# Shaping a minibinder for phosphoribosylglycinamide formyltransferase

Target sequence: MFKAAVLVSGGGTNLQSLIDYHKSHADCPYKICVVISSTKNAYALERARTAGIDCVVKSPFSVMGKEAAQKASREEKNAAVSDAVLEECKLRGIDGIVLAGYLSVLQGKIIQEYKNKIINLHPALLPKFGGVGMWGHNVHEAVLAAKEKESGCTVHLVDGGCDTGKILVQKKVPVMPGDTPDSLYERIAPNEHKAIVEGLLMLCSGKF

Starting binder sequence: SEEYRDPAFQRKVARWLLERMFEIVFWQRAGDGRLRPMTEADQLEALRTDDEFFVDVMEEYEELISR

Modelled complex:
Amino acid sequence: MFKAAVLVSGGGTNLQSLIDYHKSHADCPYKICVVISSTKNAYALERARTAGIDCVVKSPFSVMGKEAAQKASREEKNAAVSDAVLEECKLRGIDGIVLAGYLSVLQGKIIQEYKNKIINLHPALLPKFGGVGMWGHNVHEAVLAAKEKESGCTVHLVDGGCDTGKILVQKKVPVMPGDTPDSLYERIAPNEHKAIVEGLLMLCSGKF
Amino acid sequence: SEEYRDPAFQRKVARWLLERMFEIVFWQRAGDGRLRPMTEADQLEALRTDDEFFVDVMEEYEELISR
């Protein structure tokens, strides 16, 4: 049984797709052992609780305490949170990590210890529209401004760069005349749900 | 910084997050026990009164801008 940790910051719709696949497939090769949120207010924590999955918050405040977190640099916060996430994963014997709407940056020892065992979903056709500033709504605005004919989502390995790891799954959708960032997102979202499941299944198989 | 405590700056951050985040990121329990999304007003109140929310939200904002 492949032991997965799922990292979240928000609503957790991609987490829900992984939960639903596990419930609907008796031969599912993975088990979600823990959901780790970067914030106490993420709805994904409720999805985990409803599904009977252990969940924890690993944020600057929760890891460092108020005073230290307020004084720390961004790099220091990222390092402290990454080390706390790594500790949680090791405690539970986690085999692989899924970033499913996770907005914080993993860095340091966790990248090396989980080399080729961390996947992320990005809502664009990488290598285009990745990198600095390319998150959430900004991605879809950039796609529309560039007058692209296609968009989609990409599941890739995390290698310490920003959206630069090996591509595992890519799903395309057309960009339609009159699209807004919202309408484009709505067209991509079902494919994200499929792609994240396929990406985790590939991670479980080791065939990539 | 002292800038992060300025109410005008906090309104900018809260609005920016709501406009730029497709998935509702922040939820809270209402008085009736149900979960509901945090409105702009809810986020502004939390930024002012909830040190955990403030610390963690400002981290997300800075991270997203610099990433």
């Amino acid at each position: 049984m492949f032991k997965a940790a799922v990292l979240v910051s928000g609503g957790g719709t991609n987490l829900q797709s992984l939960i639903d696949y596990h419930k609907s497939h008796a031969d599912c090769p993975y088990k979600i052992c823990v959901v780790i949120s970067s914030t106490k207010n993420a709805y994904a924590l409720e999805r985990a609780r409803t599904a009977g999955i252990d969940c924890v918050v690993k944020s600057p405040f929760s890891v460092m305490g108020k005073e230290a977190a307020q004084k720390a640099s961004r790099e220091e916060k990222n390092a402290a949170v990454s080390d706390a996430v790594l500790e949680e994963c090791k405690l539970r014997g986690i085999d692989g990590i899924v970033l499913a709407g996770y907005l914080s940056v993993l860095q340091g020892k966790i990248i090396q210890e989980y080399k080729n065992k961390i996947i992320n979903l990005h809502p664009a056709l990488l290598p285009k529209f990745g990198g600095v500033g390319m998150w959430g709504h900004n991605v879809h605005e950039a796609v529309l401004a560039a007058k692209e004919k296609e968009s989609g989502c990409t599941v890739h390995l995390v290698d310490g760069g920003c959206d630069t790891g090996k591509i595992l799954v890519q799903k395309k959708v057309p960009v339609m005349p009159g699209d807004t960032p919202d309408s484009l997102y709505e067209r991509i979202a079902p494919n994200e749900h499929k792609a994240i499941v396929e990406g985790l299944l590939m991670l479980c198989s080791g065939k990539f | 910084s002292e800038e992060y405590r300025d109410p005008a700056f906090q309104r900018k951050v809260a609005r920016w997050l709501l406009e730029r985040m497709f998935e509702i990121v922040f939820w809270q329990r209402a008085g009736d026990g149900r979960l509901r999304p945090m409105t702009e007003a809810d986020q502004l109140e939390a930024l002012r009164t909830d040190d955990e929310f403030f610390v963690d939200v400002m981290e997300e904002y800075e991270e997203l801008i610099s990433r």

The target is a bacterial phosphoribosylglycinamide formyltransferase, an enzyme of purine synthesis. The 67-residue binder spreads over a broad site. Its first helix and the following loop meet target W135 through E141, while two short strands lie by target N41, Y43 and E46. Its third helix, rich in acidic residues, runs past target F61 and the positively charged K40, K66, R74 and K77.

All structures and outcomes here are computed, not measured: each effect is inferred from how a prediction model rates the interface. Every trial modifies the running best, initially the starting design.

## Trial 1: E to R at position 52

Replacing E with R at position 52, in the third helix, reduces predicted binding. E52 rests against target F61 and forms a salt bridge with target K40. Arginine would bring like charges together, which may be why the variant cannot be placed reliably. E52 stays.

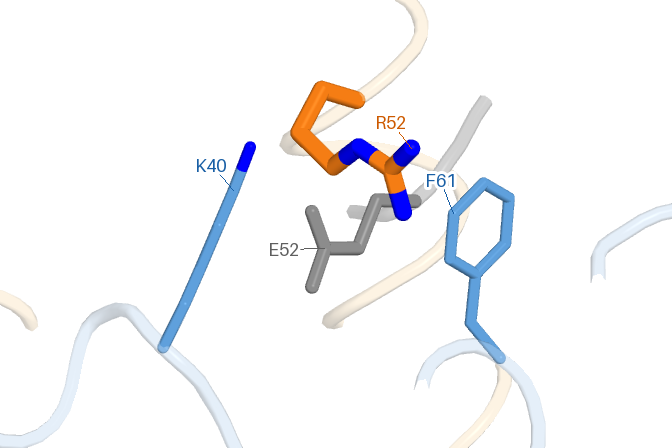
E to R at position 52, overlaid on the earlier pose, with the old side chain gray, the new one orange and target K40 and F61 blue. In every panel, a dashed line is a polar contact in that particular model; the description keeps to bonds found in a majority of the models.

## Trial 2: Positions 52, 62 and 63

The third helix takes E to I at position 52, E to P at position 62 and E to D at position 63. Predicted binding is reduced, and none is kept.

The variant has no dependable pose. Isoleucine cannot form the salt bridge to target K40, proline may distort the helix, and aspartate shortens a side chain that reaches target R74 and N78. This trial cannot separate those effects.

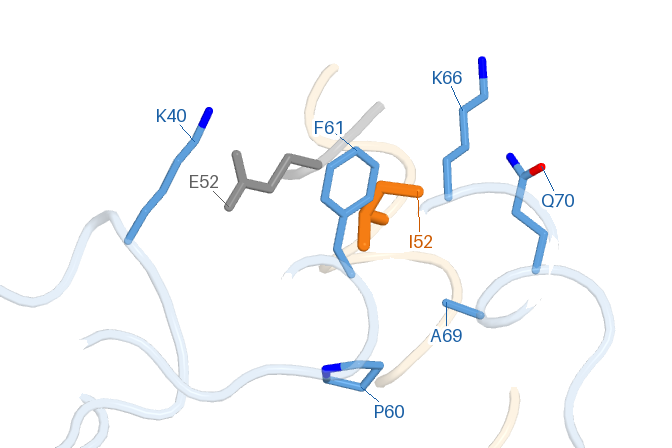
E to I at position 52, overlaid on the earlier pose near target K40, F61 and K66.

## Trial 3: F to N at position 22

Predicted binding improves with F to N at position 22, in the loop after the first helix. Phenylalanine contacts target G136, H137, H140 and Y185, whereas asparagine keeps only G136 and Y185. Lost contacts hardly explain a gain, but a small polar group may suit this partly polar spot better than a bulky ring. N22 joins the running best.

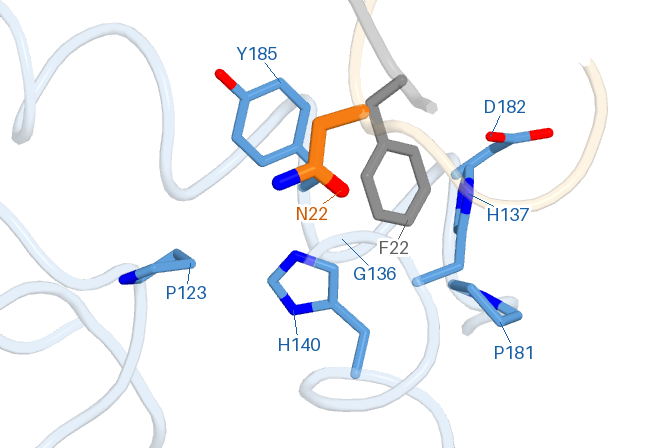
F to N at position 22, among target G136, H137, H140 and Y185.

## Trial 4: L to W at position 35

In the second strand, L to W at position 35 improves predicted binding. Leucine lies against target Y43 and E46. Tryptophan keeps both, extends to target N41 and A42, and hydrogen bonds to E46. Its broad ring and NH donor probably fit this patch better than a purely aliphatic group. W35 is carried forward.

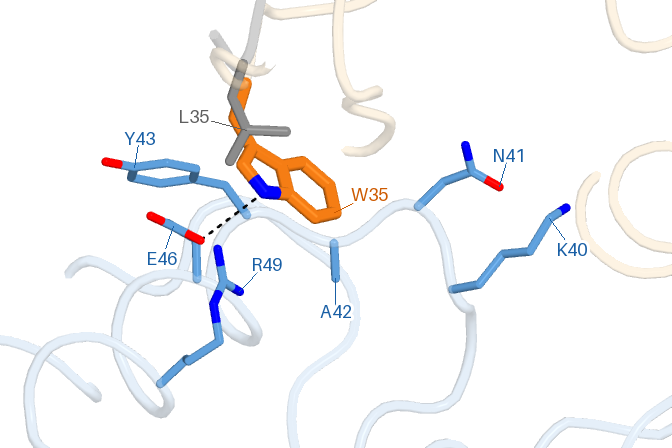
L to W at position 35, beside target N41, A42, Y43 and E46.

## Trial 5: W to K at position 35

With W to K at the same position, predicted binding is greatly reduced. Lysine could in principle pair with target E46, yet no convincing bound arrangement emerges. Both leucine and tryptophan offer target Y43 a substantial nonpolar surface, which seems to matter more than a complementary charge. W35 remains.

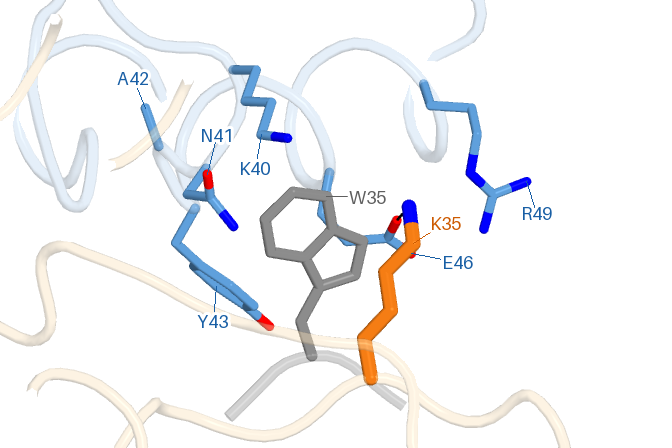
W to K at position 35, near target Y43, E46 and R49.

## Trial 6: E to Q at position 60

E to Q at position 60, in the third helix, reduces predicted binding. Glutamine keeps the contact with target L103 but loses the glutamate's hydrogen bond to target S38. Farther away, binder E19 and E23 lose hydrogen bonds to target H137 and Y185, respectively, so the cost may reflect a wider shift in the interface. The replacement is dropped.

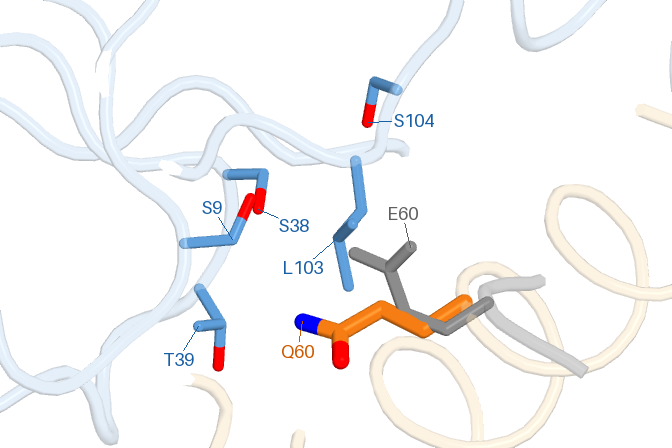
E to Q at position 60, with target S38, L103 and S104.

## Trial 7: F to L at position 53

Predicted binding is sharply reduced by F to L at position 53, early in the third helix. The phenylalanine sits against target N41, and the leucine variant's placement is uncertain. Hydrophobicity alone appears insufficient: the flat ring may be needed to cover N41 or to support the binder's own fold. F53 is retained.

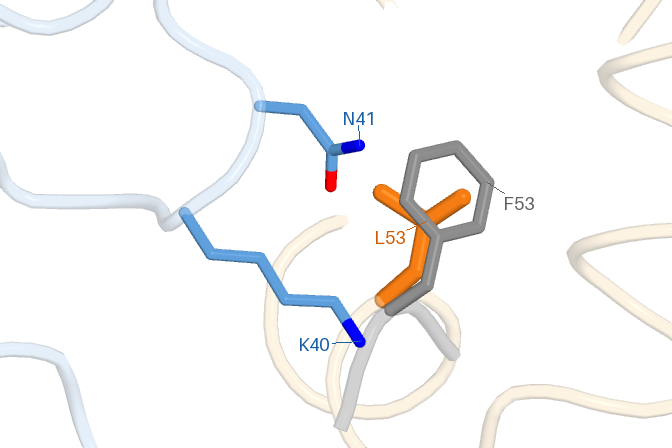
F to L at position 53, next to target K40 and N41.

## Trial 8: R to Y at position 20

At the end of the first helix, R to Y at position 20 leaves predicted binding much reduced. Tyrosine preserves the contact with target W135 and the backbone hydrogen bond with target H137. It loses arginine's hydrogen bond to target N138 and salt bridge with target E141, suggesting that the charged tip does important work. R20 stays.

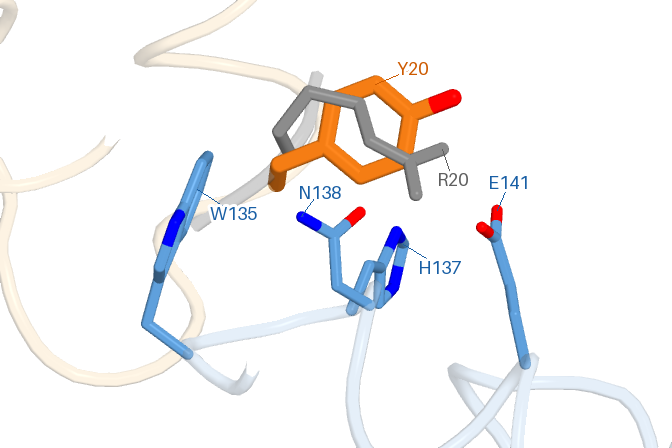
R to Y at position 20, with target W135, H137, N138 and E141.

## Trial 9: Positions 24 and 63

This trial combines I to P at position 24, in a loop, with E to N at position 63, in the third helix. Predicted binding is greatly improved, and both enter the running best.

Either residue at position 24 only grazes target G11. N63 keeps the glutamate's contacts with target N78 and V105 but gives up its salt bridge with target R74. Elsewhere, binder M38 and V55 regain contacts while F26 and W35 lose some. These shifts do not clearly explain the gain. Proline may stiffen the loop usefully, but neither replacement can be credited alone.

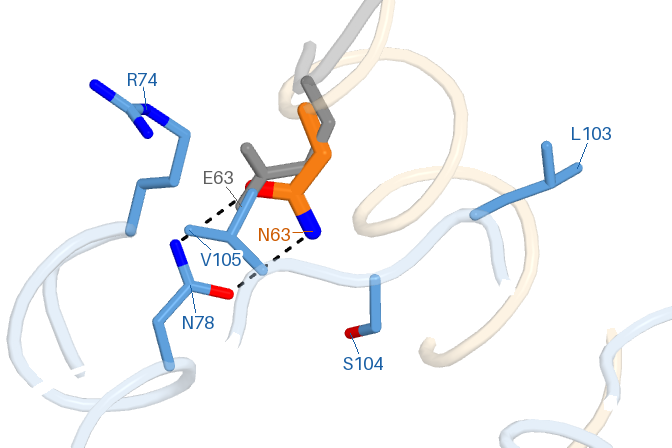
E to N at position 63, near target R74, N78 and V105.

## Trial 10: Positions 16, 17 and 60

The first helix takes W to E at position 16 and L to F at position 17, alongside E to A at position 60. Together they improve predicted binding, and all are kept.

W16 leans on target W135, which E16 scarcely reaches. F17 brushes target L103, where leucine has no lasting contact. A60 gives up the glutamate's contacts with target S38, T39 and L103, while binder N63 gains a hydrogen bond to target R74. The contacts leave the improvement unexplained, but the bond to S38 is evidently dispensable in this combination.

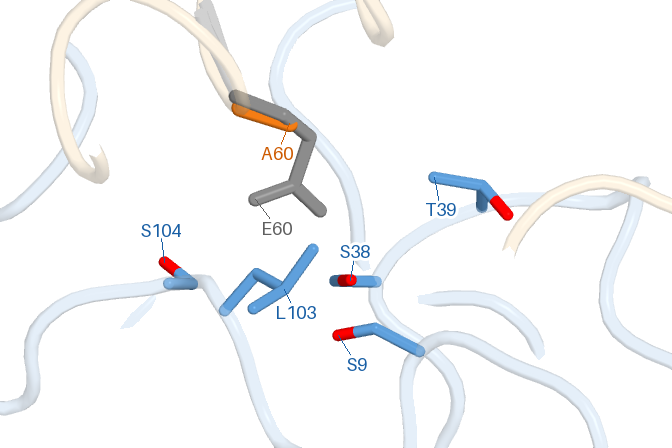
E to A at position 60, beside target S38, T39 and L103.

## Trial 11: Positions 16 and 23

Pairing E to A at position 16 with E to H at position 23 leaves predicted binding essentially unchanged. Alanine loses only a marginal contact with target W135. In the loop, histidine keeps the hydrogen bond to target Y185 but loses the one to target T13. Gains elsewhere, including a salt bridge from binder R29 to target E46, may compensate. Neither replacement is adopted.

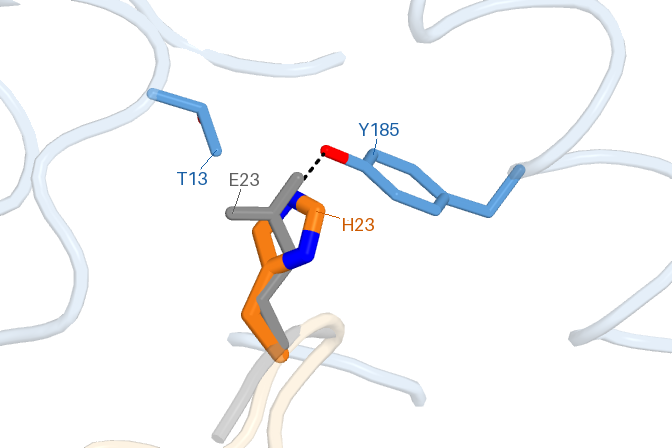
E to H at position 23, with target T13 and Y185.

## Trial 12: E to W at position 62

Predicted binding is about the same after E to W at position 62, in the third helix. Both side chains lie against target R74, but only glutamate forms a salt bridge with target K77. That pairing may add little because binder E59 also engages K77. The running best keeps E62.

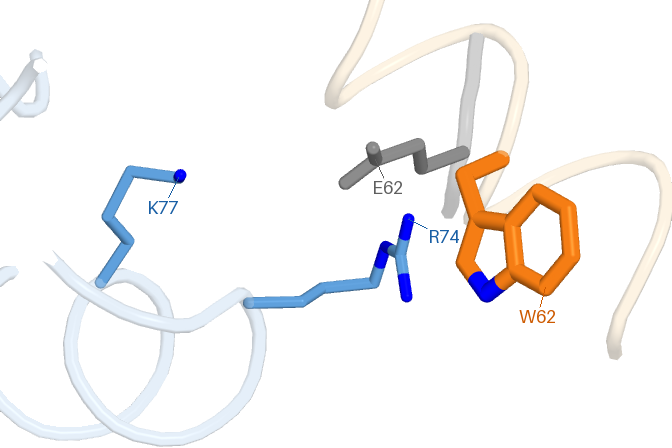
E to W at position 62, beside target R74 and K77.

## Trial 13: N to D at position 22

Back in the loop, N to D at position 22 makes no appreciable difference to predicted binding. Aspartate matches asparagine's contacts with target G136 and Y185, along with the hydrogen bond that N22 now makes to target H140. Size and polarity seem to count for more than charge here. N22 remains.

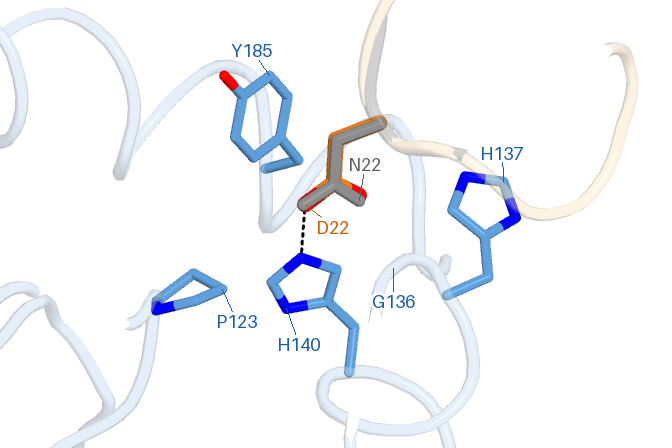
N to D at position 22, among target G136, H140 and Y185.

## Trial 14: N to D at position 63

With N to D at position 63, predicted binding holds steady. The hydrogen bond to target R74 becomes a salt bridge, and contacts with target N78 and V105 persist. This tolerance hints that the loss in trial 2 comes from the other replacements, although the surrounding sequence differs. N63 stays.

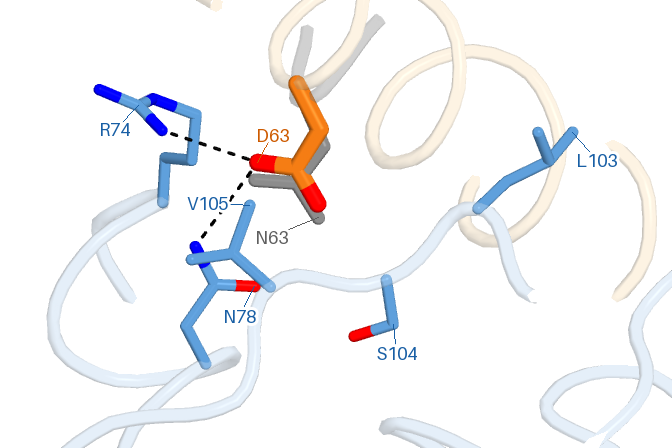
N to D at position 63, with target R74, N78 and V105.

## Trial 15: P to Q at position 24

P to Q at position 24 leaves predicted binding effectively unchanged. Like proline, glutamine only skims target G11. Since a flexible residue serves about as well in this loop, proline's rigidity is unlikely to be the main explanation for trial 9. P24 is retained.

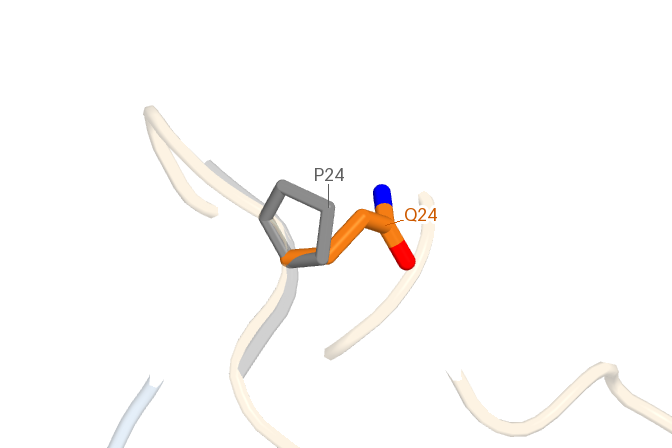
P to Q at position 24, with no target residue near enough to draw.

## Trial 16: E to N at position 62

Predicted binding is similar with E to N at position 62. The shorter, neutral side chain loses the salt bridge with target K77 and hardly reaches target R74. Together with the tryptophan variant, this suggests a permissive position on the helix. The replacement is not kept.

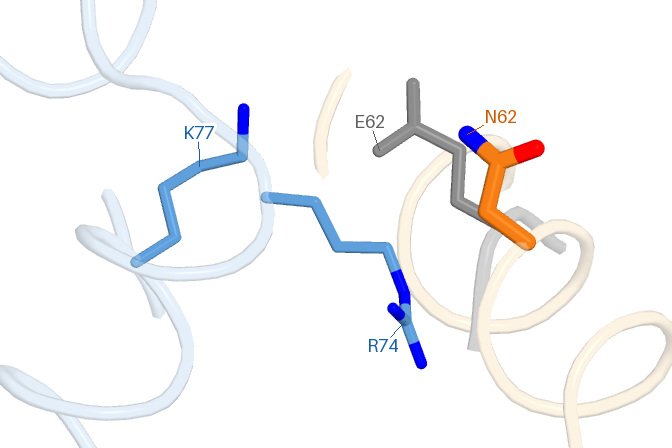
E to N at position 62, near target R74 and K77.

## The best design

The overall best is the design from trial 10: SEEYRDPAFQRKVAREFLERMNEPVFWQRAGDGRWRPMTEADQLEALRTDDEFFVDVMEAYENLISR

It differs from the start in carrying E16, F17, N22, P24, W35, A60 and N63. Its predicted binding is greatly improved, and its interface is modelled with confidence.

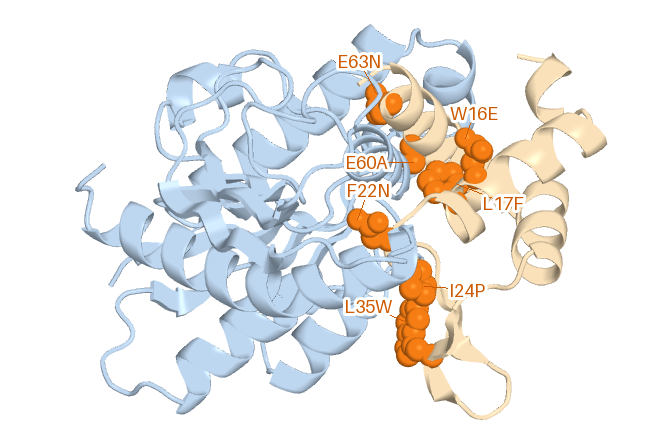
The whole final complex, with the target pale blue, the binder pale orange and side chains that differ from the start as orange spheres.

## What this target wants from a binder

The predictions favor aromatic side chains around target N41 and Y43. Binder W35 covers target Y43 and hydrogen bonds to E46, while binder F53 lies against target N41. Leucine does less well at either position, especially 53, and lysine at 35 is very costly.

They also favor complementary charge at particular places: binder R20 facing target N138 and E141, and binder E52 facing target K40. Tyrosine at 20 and charge reversal at 52 are best avoided, and proline within the third helix is suspect, though untested alone. Binder W27 and D56 make hydrogen bonds to target N41 and S59, respectively, but no trial probes their importance.

At binder position 22, the predictions prefer a small polar residue, N or D, to phenylalanine. The same two residues serve about equally at position 63, beside target R74 and N78. Binder positions 24 and 62 accept quite different side chains, even when a salt bridge is lost at 62. Position 60 needs more care, since glutamine alone reduces predicted binding while alanine belongs to a favorable combination.